A minibinder against the acetoin utilization protein AcuB

The starting design is a 63-residue helical minibinder that lays its second and third helices against a mostly helical face of its target, the acetoin utilization protein AcuB from Oceanospirillaceae.

Target sequence: MIVDSLMTTKVVTVHLDDKLTKLQEIFINTRFHHVLVAENGRLRGVITDRDFFKAVSPYIGTPAETTHDTATINKKAHQIMSRNPVTIKAGSNIREAVSLIYQHGVTCLPILNDEDKIAGILTWRDVFRGLEARYNKPAAPEQRD

Starting design: MSPNLTDKEVLAYIKRELGDTPSEEFKKMYLFLRKNGEQKEADRLWERIYKAAEAARAAEANQ

Here is the predicted structure of the unmutated complex.
């Protein structure tokens, strides 16, 4: 099983200079847990929903909001992103993806093609869906006729 | 140190309860989920593997 069969190809990206207001819209209005920071189709970083919620004040959009609170949401994506994210190449075996997730403790793996451009994203949930499919089939050993 | 069990102890428990049915990928993902506080998801995966292990044992017994 290769990562391409499990990955999501409709990847949510933002640019380096996008403000966290854009990320807020993405994380609040969708079920996505990861946003990729890209430049000309090339990966520059990753922002998780956990990273975003650590970076912004919980008082944004409330009556208690101050200028200090709004300054947190005016930061740019490149200011909070994980630089040098752990990635995997398209066509790689799922075993390598699992090892990277486990070894590095990452919740997602951006997938890069042969041109080093973003081809998709593989989350730990995508991997588990693939593992579940393997075990939901009637006990089919790998060396079956 | 959040869990009281080490990875080695968890792997021994997996072997005892599920035998060799779980793949290496399952074991690594289960350990990852426990460490990342995703115990509900780890428990869901466990139950599916357990059901698959039961189905595999039943199919093998019918040979």
């Amino acid at each position: 099983m290769i990562v391409d069969s499990l990955m999501t190809t409709k990847v949510v990206t933002v640019h380096l200079d996008d403000k966290l207001t854009k990320l807020q819209e993405i994380f609040i209005n969708t079920r996505f847990h990861h946003v990729l920071v890209a430049e000309n189709g090339r990966l520059r970083g990753v922002i998780t929903d956990r990273d975003f919620f650590k970076a912004v004040s919980p008082y944004i959009g409330t009556p208690a909001e101050t200028t200090h609170d709004t300054a947190t949401i005016n930061k740019k994506a490149h200011q909070i992103m994980s630089r040098n994210p752990v990635t995997i190449k398209a066509g790689s075996n799922i075993r390598e993806a699992v090892s990277l997730i486990y070894q590095h403790g990452v919740t997602c793996l951006p997938i890069l093609n042969d041109e080093d451009k973003i081809a998709g994203i593989l989350t730990w949930r995508d991997v588990f869906r693939g593992l579940e499919a393997r075990y939901n089939k009637p006990a089919a050993p790998e060396q079956r006729d | 140190m959040s869990p009281n069990l080490t990875d080695k102890e968890v792997l021994a428990y997996i072997k005892r309860e599920l035998g060799d049915t779980p793949s290496e990928e399952f074991k690594k993902m289960y350990l990852f989920l426990r460490k990342n506080g995703e115990q509900k998801e780890a428990d869901r995966l466990w139950e599916r593997i357990y059901k698959a292990a039961e189905a595999a044992r039943a199919a093998e017994a019918n040979q």

Helix 2 of the binder covers a largely hydrophobic patch that includes the target's Val98, Ile101, Tyr102 and Trp124. Helix 3 runs along the target's Trp124, Phe128, Glu132 and Tyr135, and helix 1 reaches in with a hydrogen bond to Tyr102. All structures and effects described here are computed, not measured. Each mutant carries one swap in the binder and is compared with the template, meaning the best design so far.

1. F26Y adds a hydroxyl to Phe26 in helix 2, which only grazes the target's Leu131 and Tyr135. The predicted effect is weaker binding. The mutant cannot be placed on the target with confidence, and such light original contacts do not explain why.

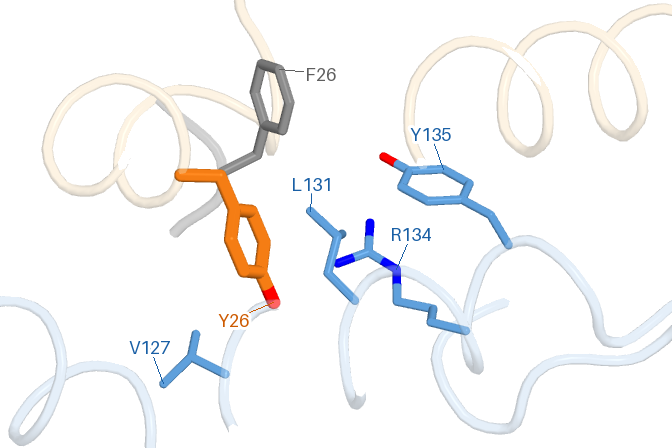
F26Y, with the old side chain in gray, the new one in orange, and target residues Val127, Leu131, Arg134 and Tyr135 in blue. In every panel, a dashed line is a polar contact in that particular model; the text follows the consensus of the predictions, so the two can differ.

2. L45P puts proline into helix 3, where Leu45 rests on the target's Phe128. The computed verdict on binding is unfavorable. No reliable complex emerges. Proline lacks the backbone NH that a helix needs, so it probably distorts helix 3 as well as removing a hydrophobic partner for the ring.

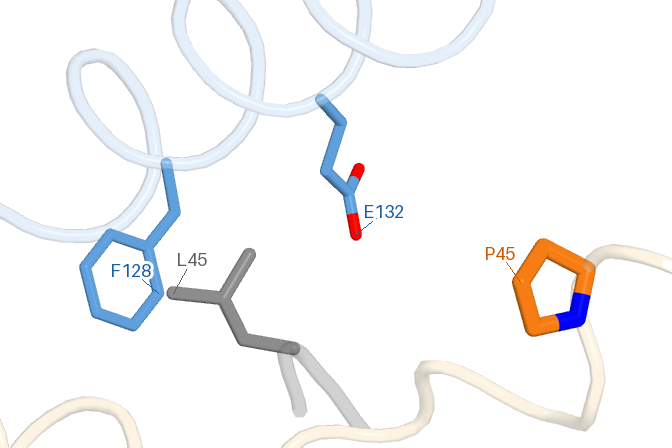
L45P laid onto the template's pose, beside target Phe128 and Glu132.

3. A56L enlarges Ala56, which lies late in helix 3 and has no consistent contact with the target. The swap is a predicted loss for binding. The mutant's placement is uncertain, and the contacts offer no explanation.

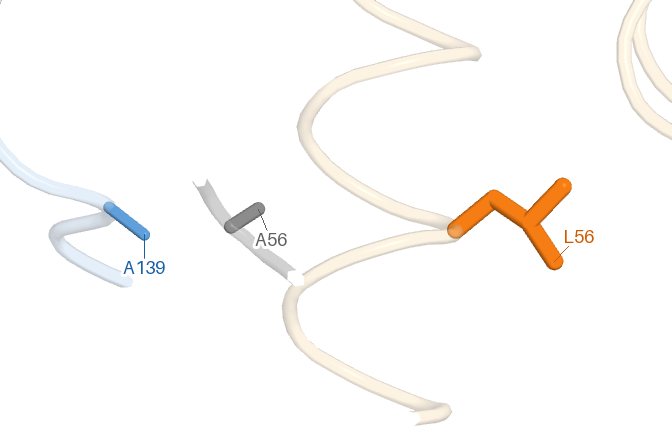
A56L laid onto the template's pose, with target Ala139.

4. F32Y adds a hydroxyl to Phe32 in helix 2, whose ring sits among the target's Ile101, Trp124 and loop residues Gly105, Val106 and Thr107. Binding is expected to decrease relative to the template. There is no dependable model of the new contacts, but this pocket plausibly lacks the room or the hydrogen-bond partner that a buried hydroxyl needs.

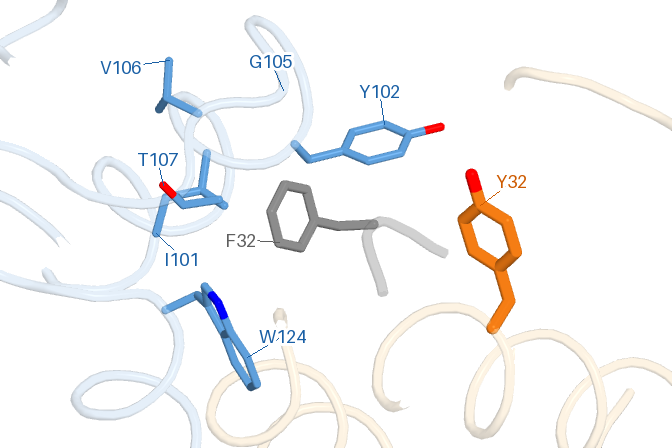
F32Y laid onto the template's pose, among target Ile101, Tyr102, Gly105, Val106, Thr107 and Trp124.

5. M29R replaces Met29 of helix 2, which lies against the target's Val98, Trp124, Val127 and Leu131. The predicted effect on affinity is detrimental. The mutant finds no convincing position, most likely because these nonpolar neighbors cannot compensate for stripping water from a charged guanidinium group.

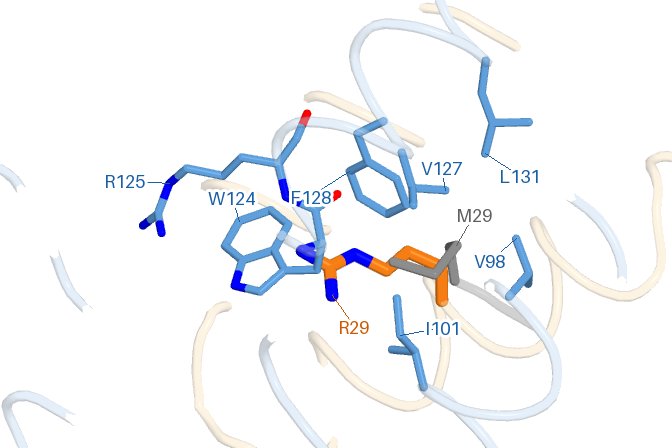
M29R laid onto the template's pose, with target residues including Val98, Trp124, Val127 and Leu131.

6. R48H changes Arg48 in helix 3, which leans on the target's Glu132 and forms a salt bridge with it. Modelled binding appears greatly enhanced, and this mutant becomes the template. His48 hydrogen-bonds to the target's Glu132 and Asn136 and lies against Glu132 and Tyr135. Meanwhile the binder's Glu25 loses touch with Leu131, and its Met29 with Val98 and Val127. A compact ring offering both polar and aromatic contacts seems to suit this spot better than a long cation.

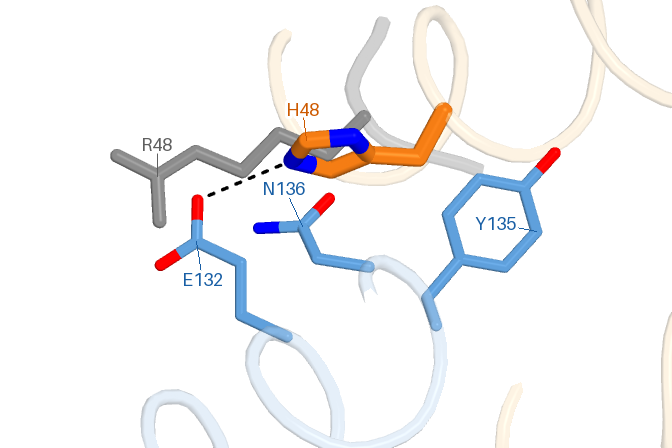
R48H beside target Glu132, Tyr135 and Asn136.

7. H48K exchanges that histidine, with its contacts to the target's Glu132, Tyr135 and Asn136, for lysine. Binding is predicted to weaken, so His48 stays. Lys48 still touches Glu132 and hydrogen-bonds to Asn136, but loses the Glu132 hydrogen bond and the Tyr135 contact. The binder's Met29 also trades Trp124 and Phe128 for Val127. Neither lysine nor arginine engages Tyr135, which suggests that the ring matters more than positive charge.

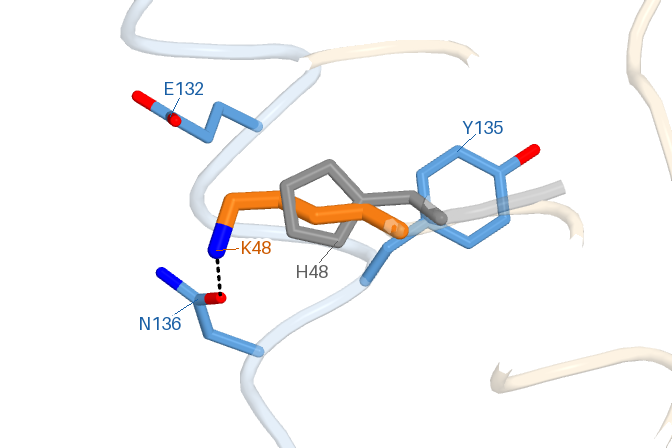
H48K beside target Glu132, Tyr135 and Asn136.

8. D7K reverses the charge of Asp7 in helix 1, which touches and hydrogen-bonds to the target's Tyr102. The computed call on binding is strongly unfavorable. No trustworthy arrangement results. A carboxylate is a good acceptor for a tyrosine hydroxyl, a role that charged lysine cannot fill, so helix 1 probably loses its anchor.

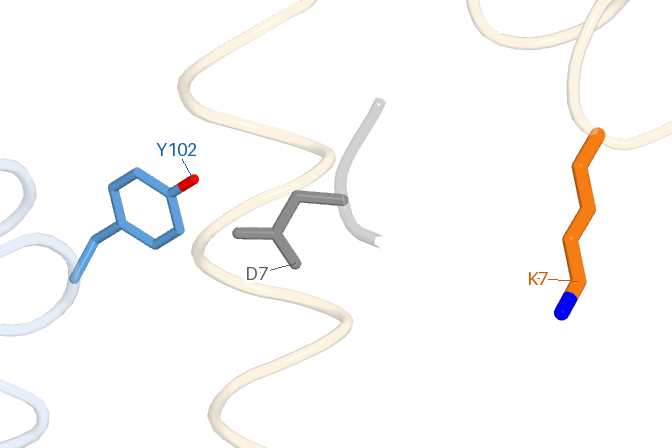
D7K laid onto the template's pose, beside target Tyr102.

9. E25Q neutralizes Glu25 in helix 2, which contacts the target's Arg95 and Val98 and forms a salt bridge with Arg95. This is a large predicted loss for binding. The mutant's orientation on the target is unresolved. Since glutamine is nearly the same shape as glutamate, the missing charge is the likely cause.

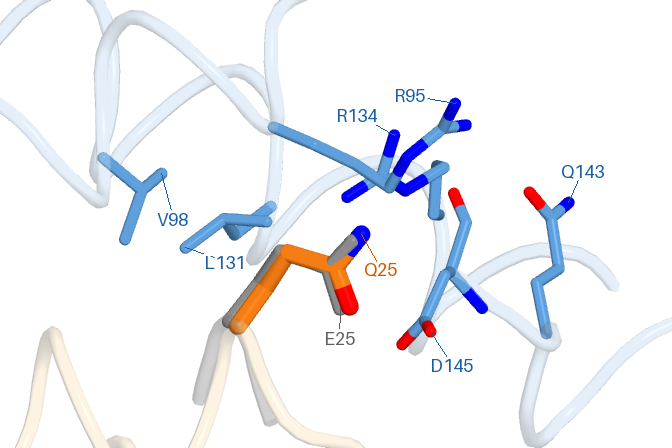
E25Q with target residues including Arg95, Val98, Leu131 and Arg134.

10. E41N shortens and neutralizes Glu41 in helix 3, which lies across the target's Trp124 and Phe128. Binding is expected to fall far below the template's. Asn41 keeps Phe128 but no longer reaches Trp124, and the binder's Met29 shifts from Trp124 and Phe128 to Val127. Poorer coverage of this aromatic pair may be responsible, though charge could also contribute.

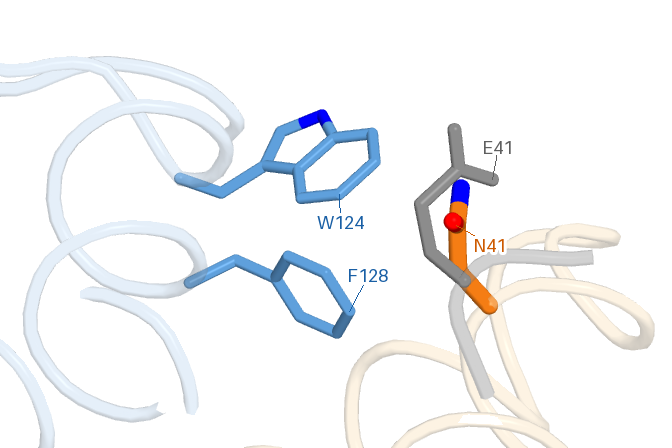
E41N beside target Trp124 and Phe128.

11. I49M replaces Ile49 of helix 3, which rests against the target's Tyr135. The predicted effect on affinity is beneficial, and the template now carries both R48H and I49M. Met49 makes no lasting target contact, and His48 loses its hydrogen bond to the target's Asn136, so the contacts do not explain the gain. Methionine may simply suit the helix better than a beta-branched residue.

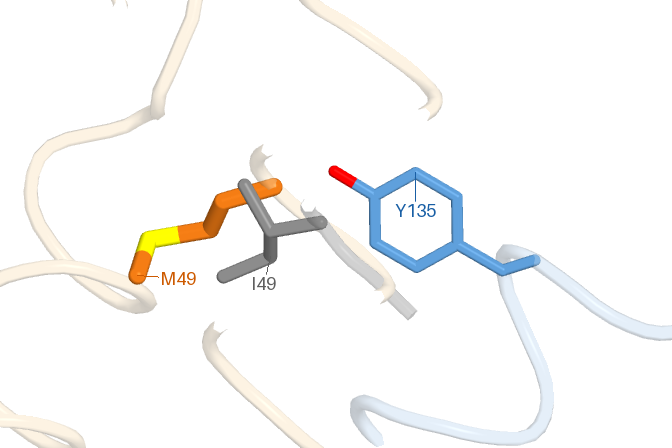
I49M beside target Tyr135.

12. E25L puts leucine in place of Glu25, which in this template still touches the target's Arg95 and Val98 but forms its salt bridge with Arg134. Modelled binding appears greatly diminished. Leu25 contacts Arg95, Val98 and now Leu131, but the salt bridge is gone. As with glutamine, losing the charge seems costly, and the added hydrophobic contact does not make up for it.

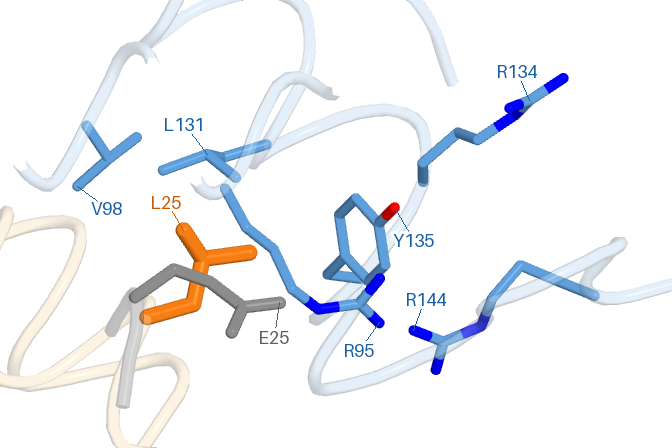
E25L with target residues including Arg95, Val98, Leu131 and Arg134.

13. L31F substitutes an aromatic ring for Leu31 in helix 2, which sits against the target's Tyr102. Binding is predicted to become much weaker. Phe31 still meets Tyr102, but the binder's Asp7 no longer nestles against that tyrosine. The larger ring may disturb a close fit that leucine allows.

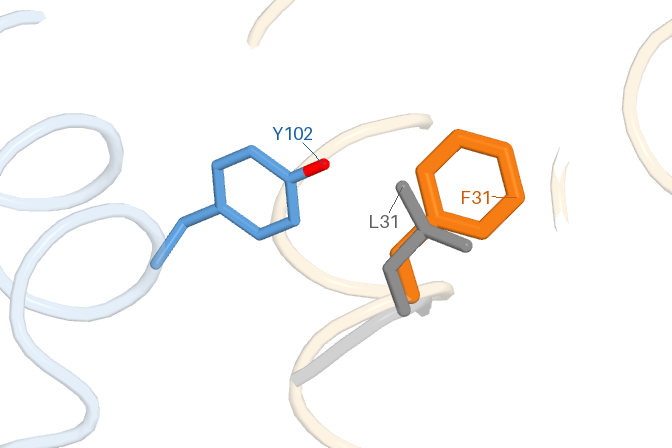
L31F beside target Tyr102.

14. K28G removes the side chain of Lys28 in helix 2, which hydrogen-bonds to the target's Ser99 and runs along Tyr102. The computed verdict on binding is heavily unfavorable. Gly28 only brushes Val98 and Tyr102. The binder's Met29 also trades Phe128 for Val127, and its Phe32 loses Gly105. Glycine probably costs twice, by giving up contacts and by loosening the helix.

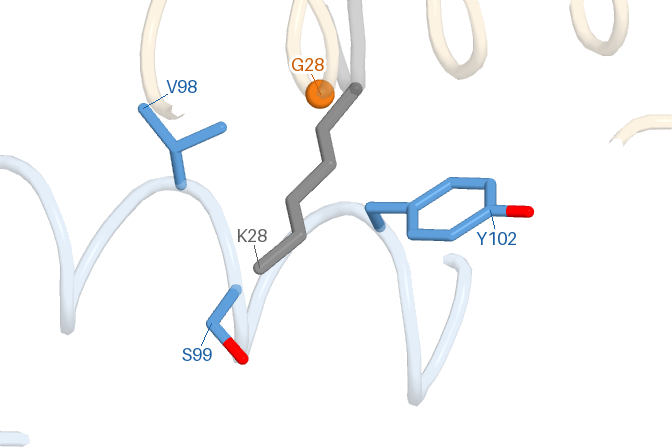
K28G beside target Val98, Ser99 and Tyr102.

15. E25D shortens Glu25, the acid that touches the target's Arg95 and Val98 and pairs with Arg134. The swap is predicted to be about neutral for binding, and the template keeps glutamate. Asp25 loses Val98 but retains Arg95 and the Arg134 salt bridge. The binder's Lys28 picks up Val98, while its Ala52 leaves Tyr135. Taken with glutamine and leucine, this suggests that negative charge matters more here than length.

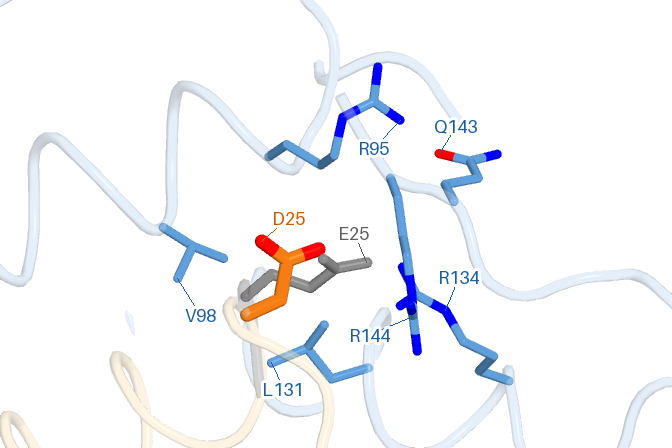
E25D with target residues including Arg95, Val98, Leu131 and Arg134.

16. E38S trims Glu38, which lies in the loop between helices 2 and 3 and contacts the target's Trp124. Binding is expected to drop sharply relative to the template. The complex is no longer well defined. Serine may be too short to cover the indole, although the loss of charge cannot be separated from the loss of length.

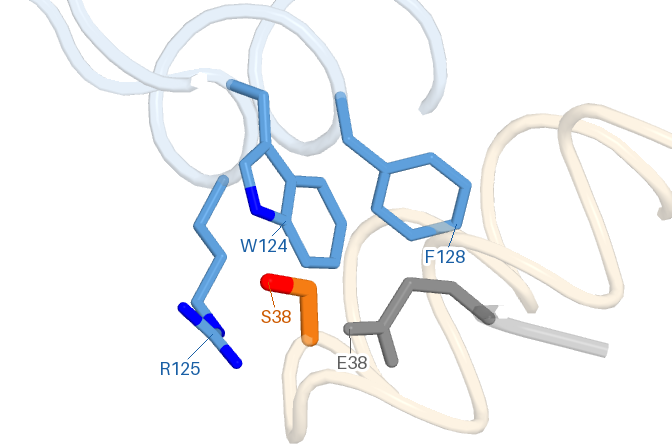
E38S laid onto the template's pose, near target Trp124, Arg125 and Phe128.

17. D7T puts a small neutral side chain in place of Asp7, the hydrogen-bond partner of the target's Tyr102. The predicted effect on affinity is severely detrimental. This mutant cannot be positioned reliably. With both threonine and lysine faring badly, the site seems to need the carboxylate rather than polarity alone.

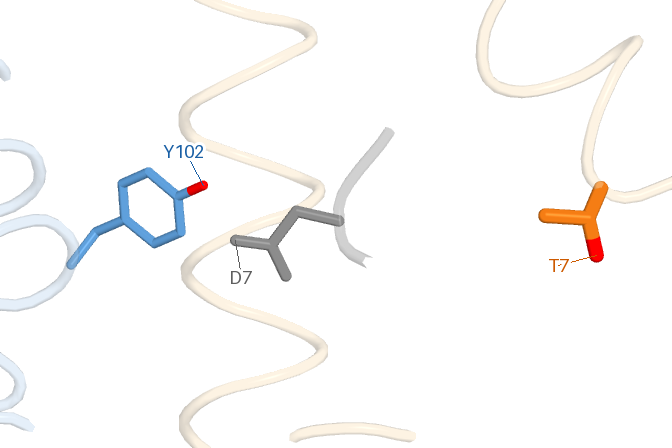
D7T laid onto the template's pose, beside target Tyr102.

18. L31K introduces a charge at Leu31, another neighbor of the target's Tyr102. Modelled binding appears much reduced. No credible bound arrangement is found. Lysine is flexible and costly to bury, and together with phenylalanine its result suggests that this spot prefers a compact aliphatic side chain.

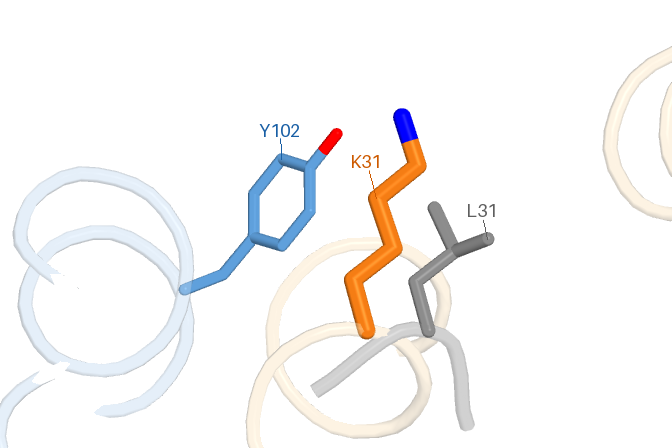
L31K laid onto the template's pose, beside target Tyr102.

The best design of the series carries R48H and I49M. It is predicted to bind far better than the starting design, and its interface is modelled with confidence.

Final design: MSPNLTDKEVLAYIKRELGDTPSEEFKKMYLFLRKNGEQKEADRLWEHMYKAAEAARAAEANQ

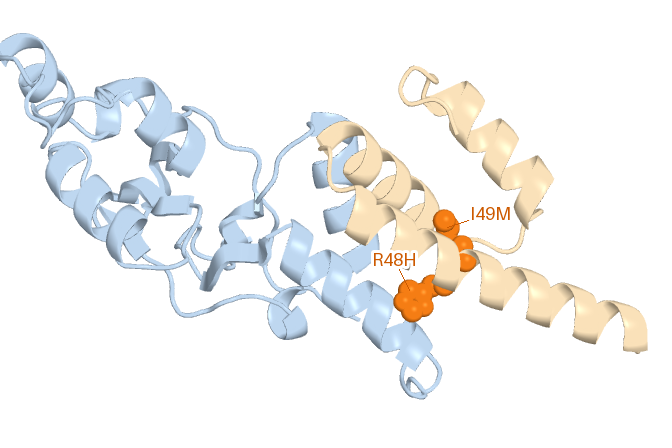
The whole final complex, with the target in pale blue, the binder in pale orange, and the R48H and I49M side chains as orange spheres.

Against this target, the predictions favor a hydrophobic center with specific polar contacts around it. In the center, the binder's Phe32 fills the pocket between Ile101, Trp124 and the Gly105 to Thr107 loop. Its Met29, Leu33 and Leu45 together cover the target's Trp124, Phe128 and Leu131, and its Phe26 meets Leu131 and Tyr135. The target's Tyr102 is best served by aspartate at binder position 7, leucine at 31 and lysine at 28, which also bonds to Ser99.

At the edges, the predictions favor an acid of either length at binder position 25, near the target's Arg95 and Arg134, and glutamates at 38 and 41 against Trp124. They prefer histidine to a long cation at 48, beside the target's Glu132 and Tyr135, and methionine to isoleucine at 49. The binder's Arg44 also pairs with Glu132 in the final model, though no swap tests it. The changes to avoid in the binder are hydroxyls on Phe26 or Phe32, positive charge at 29 or 31, extra bulk at 31 or 56, loss of the acids at 7, 25, 38 or 41, and helix-destabilizing residues at 28 or 45.